The target is a bacterial dinitrogenase iron-molybdenum cofactor biosynthesis domain-containing protein.

Target sequence: MKIAVPLFGDRVSPHFGASSRILVIEALEGRMIHRGILHTGRGDGWQLARHLAALEIDVLVCNGIQRKHKEWLRHRGIEVLDNRRGAAEDLVTAFIISGR

Starting nanobody, numbered sequentially along the chain: QVQLVESGGGLVQAGGSLRLSCAASGFTFPIRYMYWYRQAPGKEREWVAAIRTSNGRTEYADSVKGRFTISRDNAKNTVYLQMNSLKPEDTAVYYCYVYQGGNYWGQGTQVTVSA

Nothing here has been measured: every structure and every effect on binding is a model's prediction.

The first trial makes the substitution A50→F in the nanobody's CDR2, and the variant is predicted to bind worse than the starting design, which remains the template. The alanine only grazes target A54, and with phenylalanine the model cannot place the binder reliably. A light contact need not mean spare room, and the ring is probably too large for this spot.

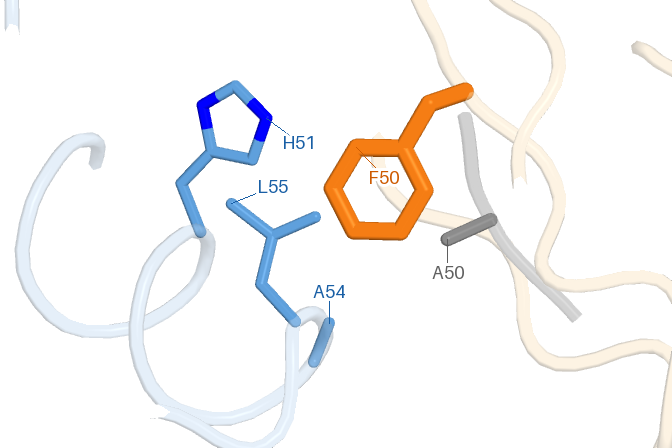
A50→F near target H51, A54 and L55, with the old side chain in gray, the new one in orange and target residues in blue. These views use one predicted model apiece and draw its polar contacts as dashes; the text goes by what most predictions agree on, which may be fewer bonds.

Y35→R, in CDR1, is predicted to bind worse and is dropped. The tyrosine lies against target A54 and L55 and hydrogen-bonds to the A54 backbone, whereas the arginine variant has no dependable binding mode. Those target side chains are nonpolar, so the likely problem is a charge brought into a patch that cannot compensate it.

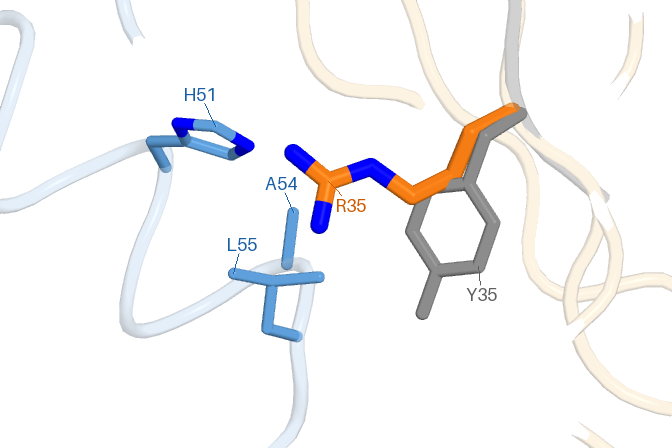
Y35→R laid onto the template's pose, with target H51, A54 and L55.

Predicted binding is also worse with Y99→I in CDR3. Here the template's ring rests against K2 and V24 on the target's strands, and the isoleucine variant leaves the docking uncertain. Isoleucine is hydrophobic but shorter and branched near the backbone, which suggests that this site needs the reach or flat face of tyrosine.

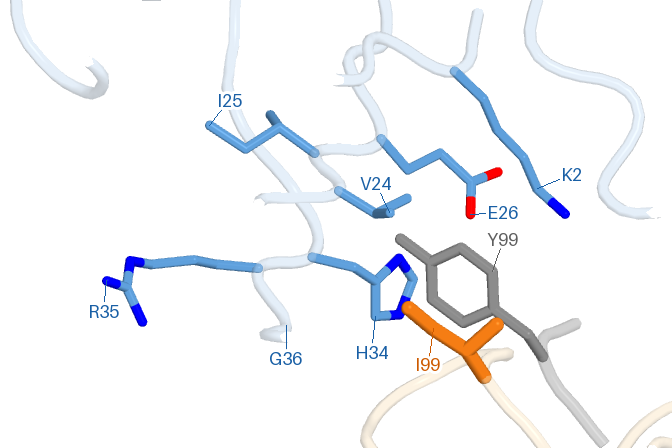
Y99→I with the surrounding target residues, including K2, V24, E26 and H34.

The next trial, Y97→K at the base of CDR3, gives a variant predicted to bind worse. Y97 is one of the binder's aromatic residues that cover target L38, and with lysine no convincing complex emerges. A flexible, charged side chain is presumably a poor cover for a leucine, so the tyrosine stays.

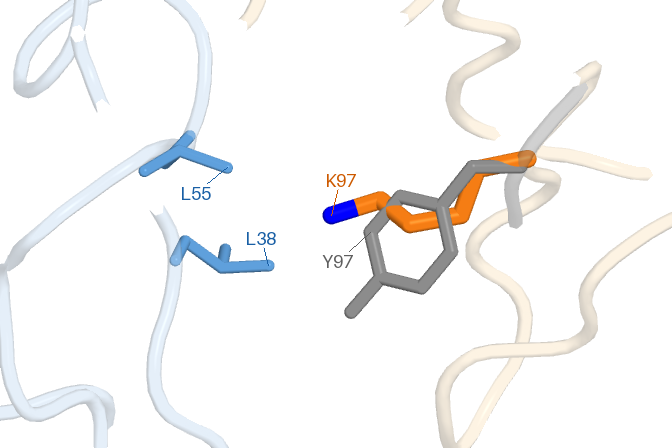
Y97→K laid onto the template's pose, beside target L38 and L55.

With R57→W in CDR2, the nanobody is predicted to bind worse, and the template is unchanged. The arginine only brushes target A53, yet the tryptophan variant cannot be positioned with any confidence. So slight a contact does not explain the result.

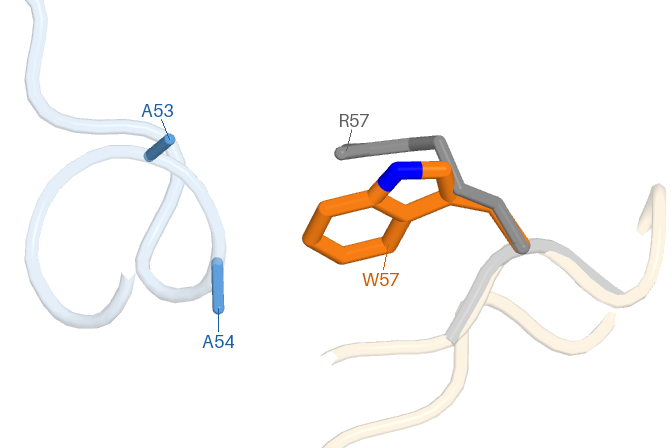
R57→W laid onto the template's pose, near target A53 and A54.

Y33→N, in CDR1, is predicted to bind far better and becomes the template. The tyrosine simply leans against target E56, while asparagine keeps that contact and adds a hydrogen bond. A small amide plausibly suits the carboxylate better than a bulky ring does, particularly as binder R32 and R52 already form salt bridges to the same glutamate. The gain comes despite the loss of a hydrogen bond from the binder's G102 backbone to target H34.

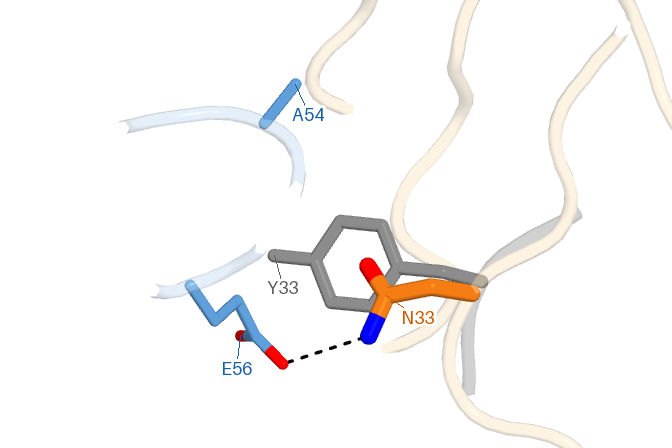
Y33→N beside target A54 and E56.

Against this new template, E59→L in CDR2 is predicted to bind far worse and is set aside. The glutamate lies along R50 and A54 of the target helix and forms a salt bridge with R50. With leucine, the model no longer settles on a binding mode. Leucine is of comparable size, so the likely shortcoming is a wholly nonpolar side chain next to the arginine's charge.

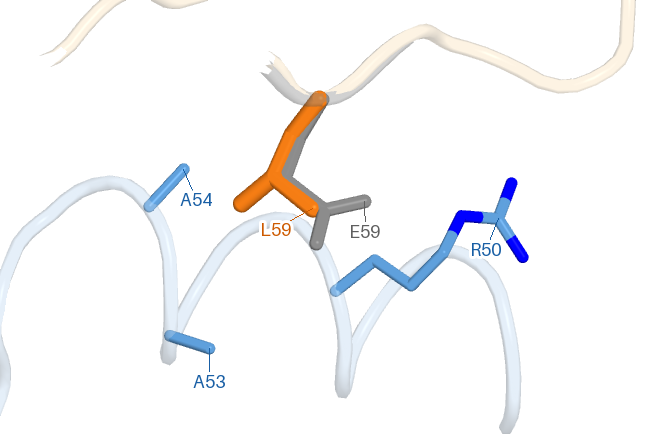
E59→L laid onto the template's pose, with target R50, A53 and A54.

A50→L returns to the CDR2 alanine, and the prediction is for far worse binding. As with phenylalanine, the faint contact with target A54 gives way to a complex that cannot be modelled reliably. An aromatic and an aliphatic replacement have now both lost, which points to size as the limit where the binder passes close to this helix. A50 is retained.

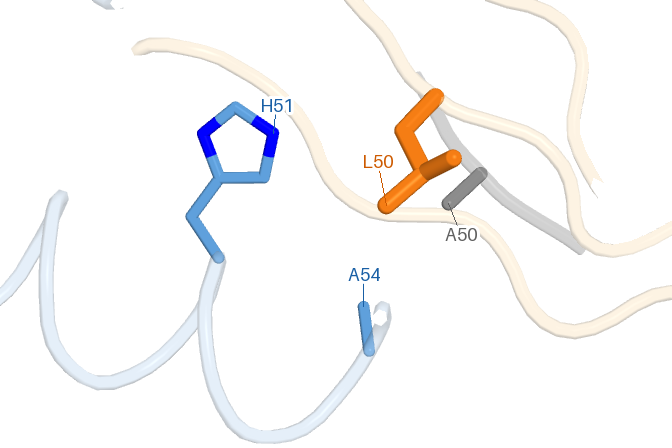
A50→L near target H51 and A54.

The CDR3 substitution G101→Y is predicted to bind better, and it is carried forward. Glycine makes only glancing contact with target E26 and H34, whereas the tyrosine residue hydrogen-bonds to E26 through its own backbone. Since the new interaction does not involve the ring, the benefit may come from the loop's shape: replacing a glycine narrows the conformations available and could hold the main chain toward E26.

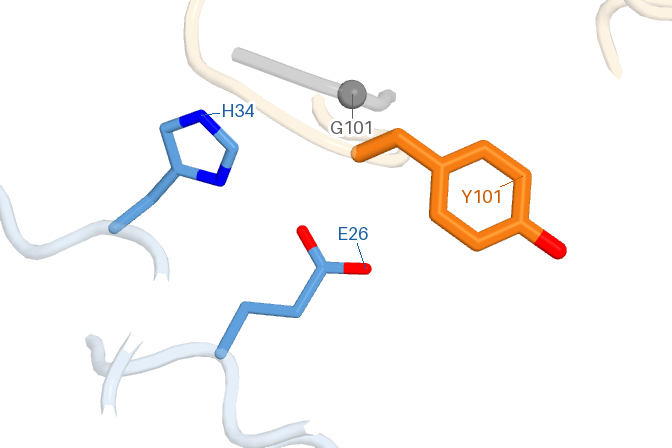
G101→Y with target E26 and H34.

Nearby in the same loop, N103→P is predicted to bind better and joins the template. The asparagine's hydrogen bond to the backbone of target R35 disappears, and the proline ring sits against target H34 instead. Binder Y99 changes too, now touching H34 and hydrogen-bonding to both that histidine and the E26 backbone. Proline probably stiffens CDR3 in a shape that seats Y99 more fully, so part of its value may lie in what it does for another residue.

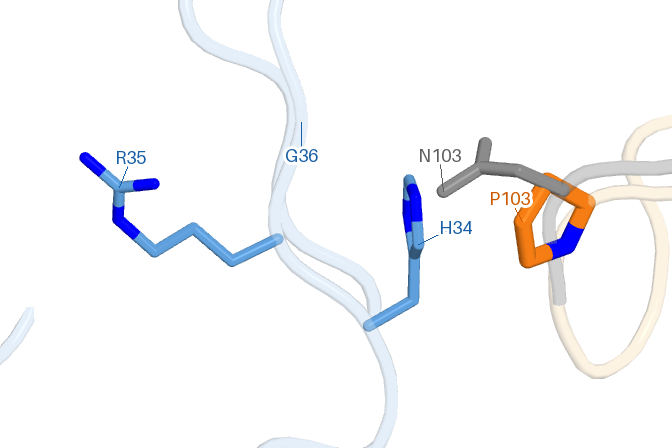
N103→P alongside target H34, R35 and G36.

The following trial, E59→A, is predicted to bind far worse, so the CDR2 glutamate stays. Alanine has neither the charge to pair with target R50 nor the length to lie along it, and the variant's placement is unreliable. Taken with the leucine result, this suggests that the position needs a polar or acidic side chain with some reach, although these trials do not separate charge from shape.

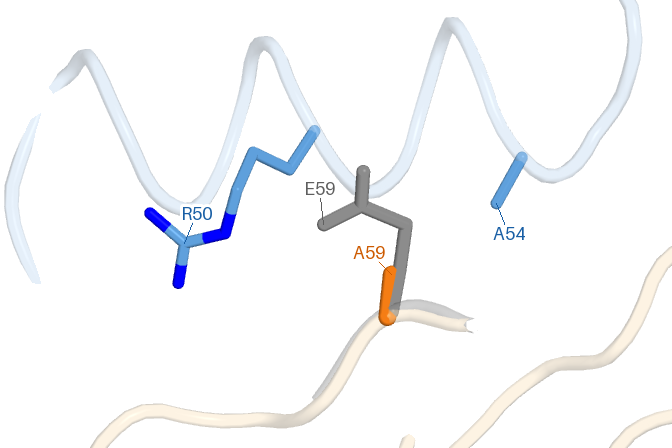
E59→A laid onto the template's pose, with target R50 and A54.

For Y99→R, predicted binding is far worse, and the template stands. By now this CDR3 tyrosine contacts target K2, V24, E26 and H34, with hydrogen bonds from both its backbone and its side chain. The arginine variant docks differently, with R99 against target M1 and F95 and in a salt bridge with E79. That bridge belongs to another, less favorable arrangement. As with isoleucine, removing the ring seems to cost the original site an anchor.

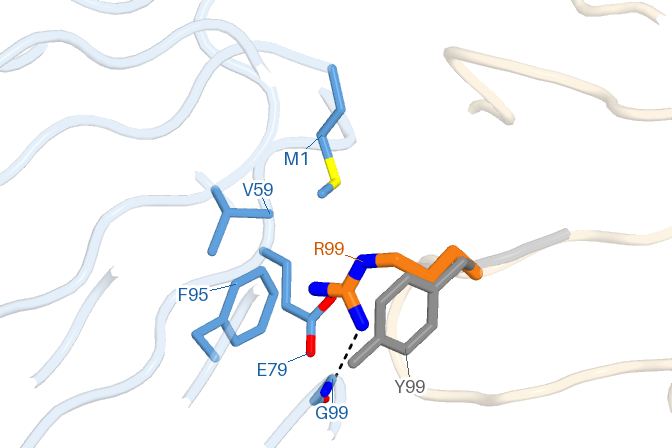
Y99→R with the previous binder laid onto the new pose, showing target residues that include M1, E79 and F95.

Back in CDR1, Y35→L is predicted to bind better and is adopted. Leucine keeps the contacts with target A54 and L55 but gives up the hydrogen bond to the A54 backbone. Binder A50 now rests properly against A54, while E59 loses its salt bridge to target R50. Read alongside the arginine trial, this suggests that nonpolar fit matters most at position 35, with the smaller leucine perhaps letting the surfaces close up. It also implies that E59 offers more than that salt bridge.

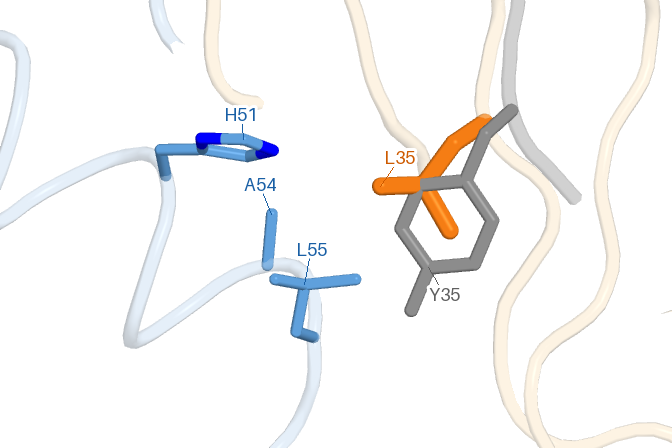
Y35→L with target H51, A54 and L55.

Q100→E, in CDR3, is predicted to bind far worse and is not kept. The glutamine hardly reaches target E26, whereas the glutamate forms a salt bridge with target K2. Hydrogen bonds also appear from binder E44 to target H39 and from the binder's G102 backbone to target H34, while L35 loses contact with target A54. These apparent gains do not account for the outcome. The added negative charge may sit badly near E26, or the loosened contact with the helix may outweigh them.

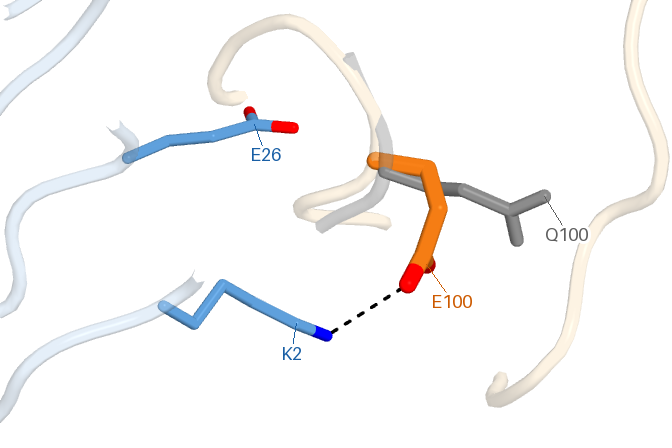
Q100→E with target K2 and E26.

With G102→S, the design is predicted to bind worse, leaving the template as it is. In the template, this CDR3 glycine hydrogen-bonds to target E26 through its backbone, but serine keeps no stable contact with the target. The neighboring Y101 loses its own backbone bond to E26, and binder A50 comes away from target A54. The turn may depend on a conformation that glycine adopts easily and even a small side chain disfavors.

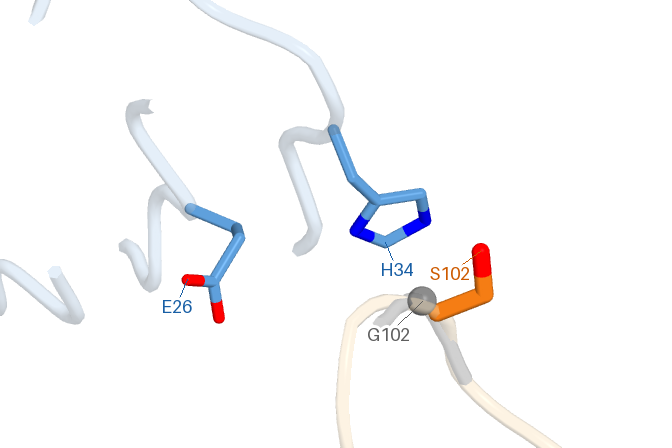
G102→S near target E26 and H34.

P103→K gives a variant predicted to bind far worse, and the proline is retained. Lysine trades the contact with target H34 for a hydrogen bond to the backbone of target R35, as the original asparagine had, and binder Y99 loses its hydrogen bond to H34. Both residues that bond to R35 thus fare worse than proline, supporting the idea that loop shape and the seating of Y99 matter more here.

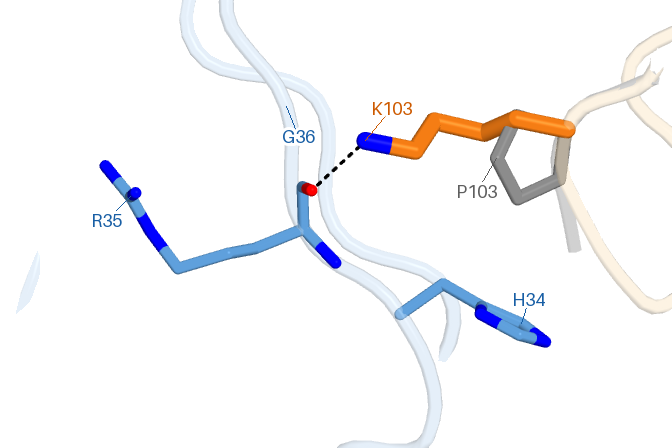
P103→K alongside target H34, R35 and G36.

The best design of the run is the template carrying Y33→N + Y35→L + G101→Y + N103→P. It is predicted to bind far better than the starting nanobody, and its interface is modelled with confidence.

Final sequence: QVQLVESGGGLVQAGGSLRLSCAASGFTFPIRNMLWYRQAPGKEREWVAAIRTSNGRTEYADSVKGRFTISRDNAKNTVYLQMNSLKPEDTAVYYCYVYQYGPYWGQGTQVTVSA

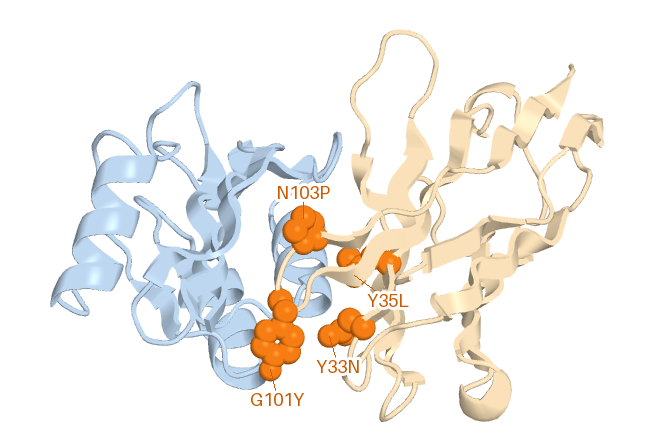
The whole final complex, with the target in pale blue, the binder in pale orange and the side chains that differ from the start as orange spheres.

Along the target helix bearing R50, A54 and L55, the predictions favor a close fit: leucine at binder position 35, a small alanine at 50, and glutamate at 59 lying along R50. At the adjoining target E56, they favor a compact hydrogen-bonding asparagine at binder position 33, supported by R32 and R52. Target L38 is covered by binder Y37, Y97 and W105, while W47 pairs its backbone with target H39 and D62 bridges to target R50. Of that group only Y97 was tested, so the others' importance is inferred from the model alone.

On the strand surface formed by target K2, V24, E26 and H34, the predictions favor tyrosine at binder position 99 and a CDR3 shaped to present it, with neutral Q100, Y101 and G102 offering their backbones to E26, and P103 against H34. They disfavor bulk at 50, tryptophan at 57, nonpolar replacements at 59, positive charge at 35, 97, 99 or 103, an acid at 100, and loss of the glycine at 102. An extra hydrogen bond or salt bridge is not enough by itself; the favored designs gain contacts while keeping both the helix and the strands engaged.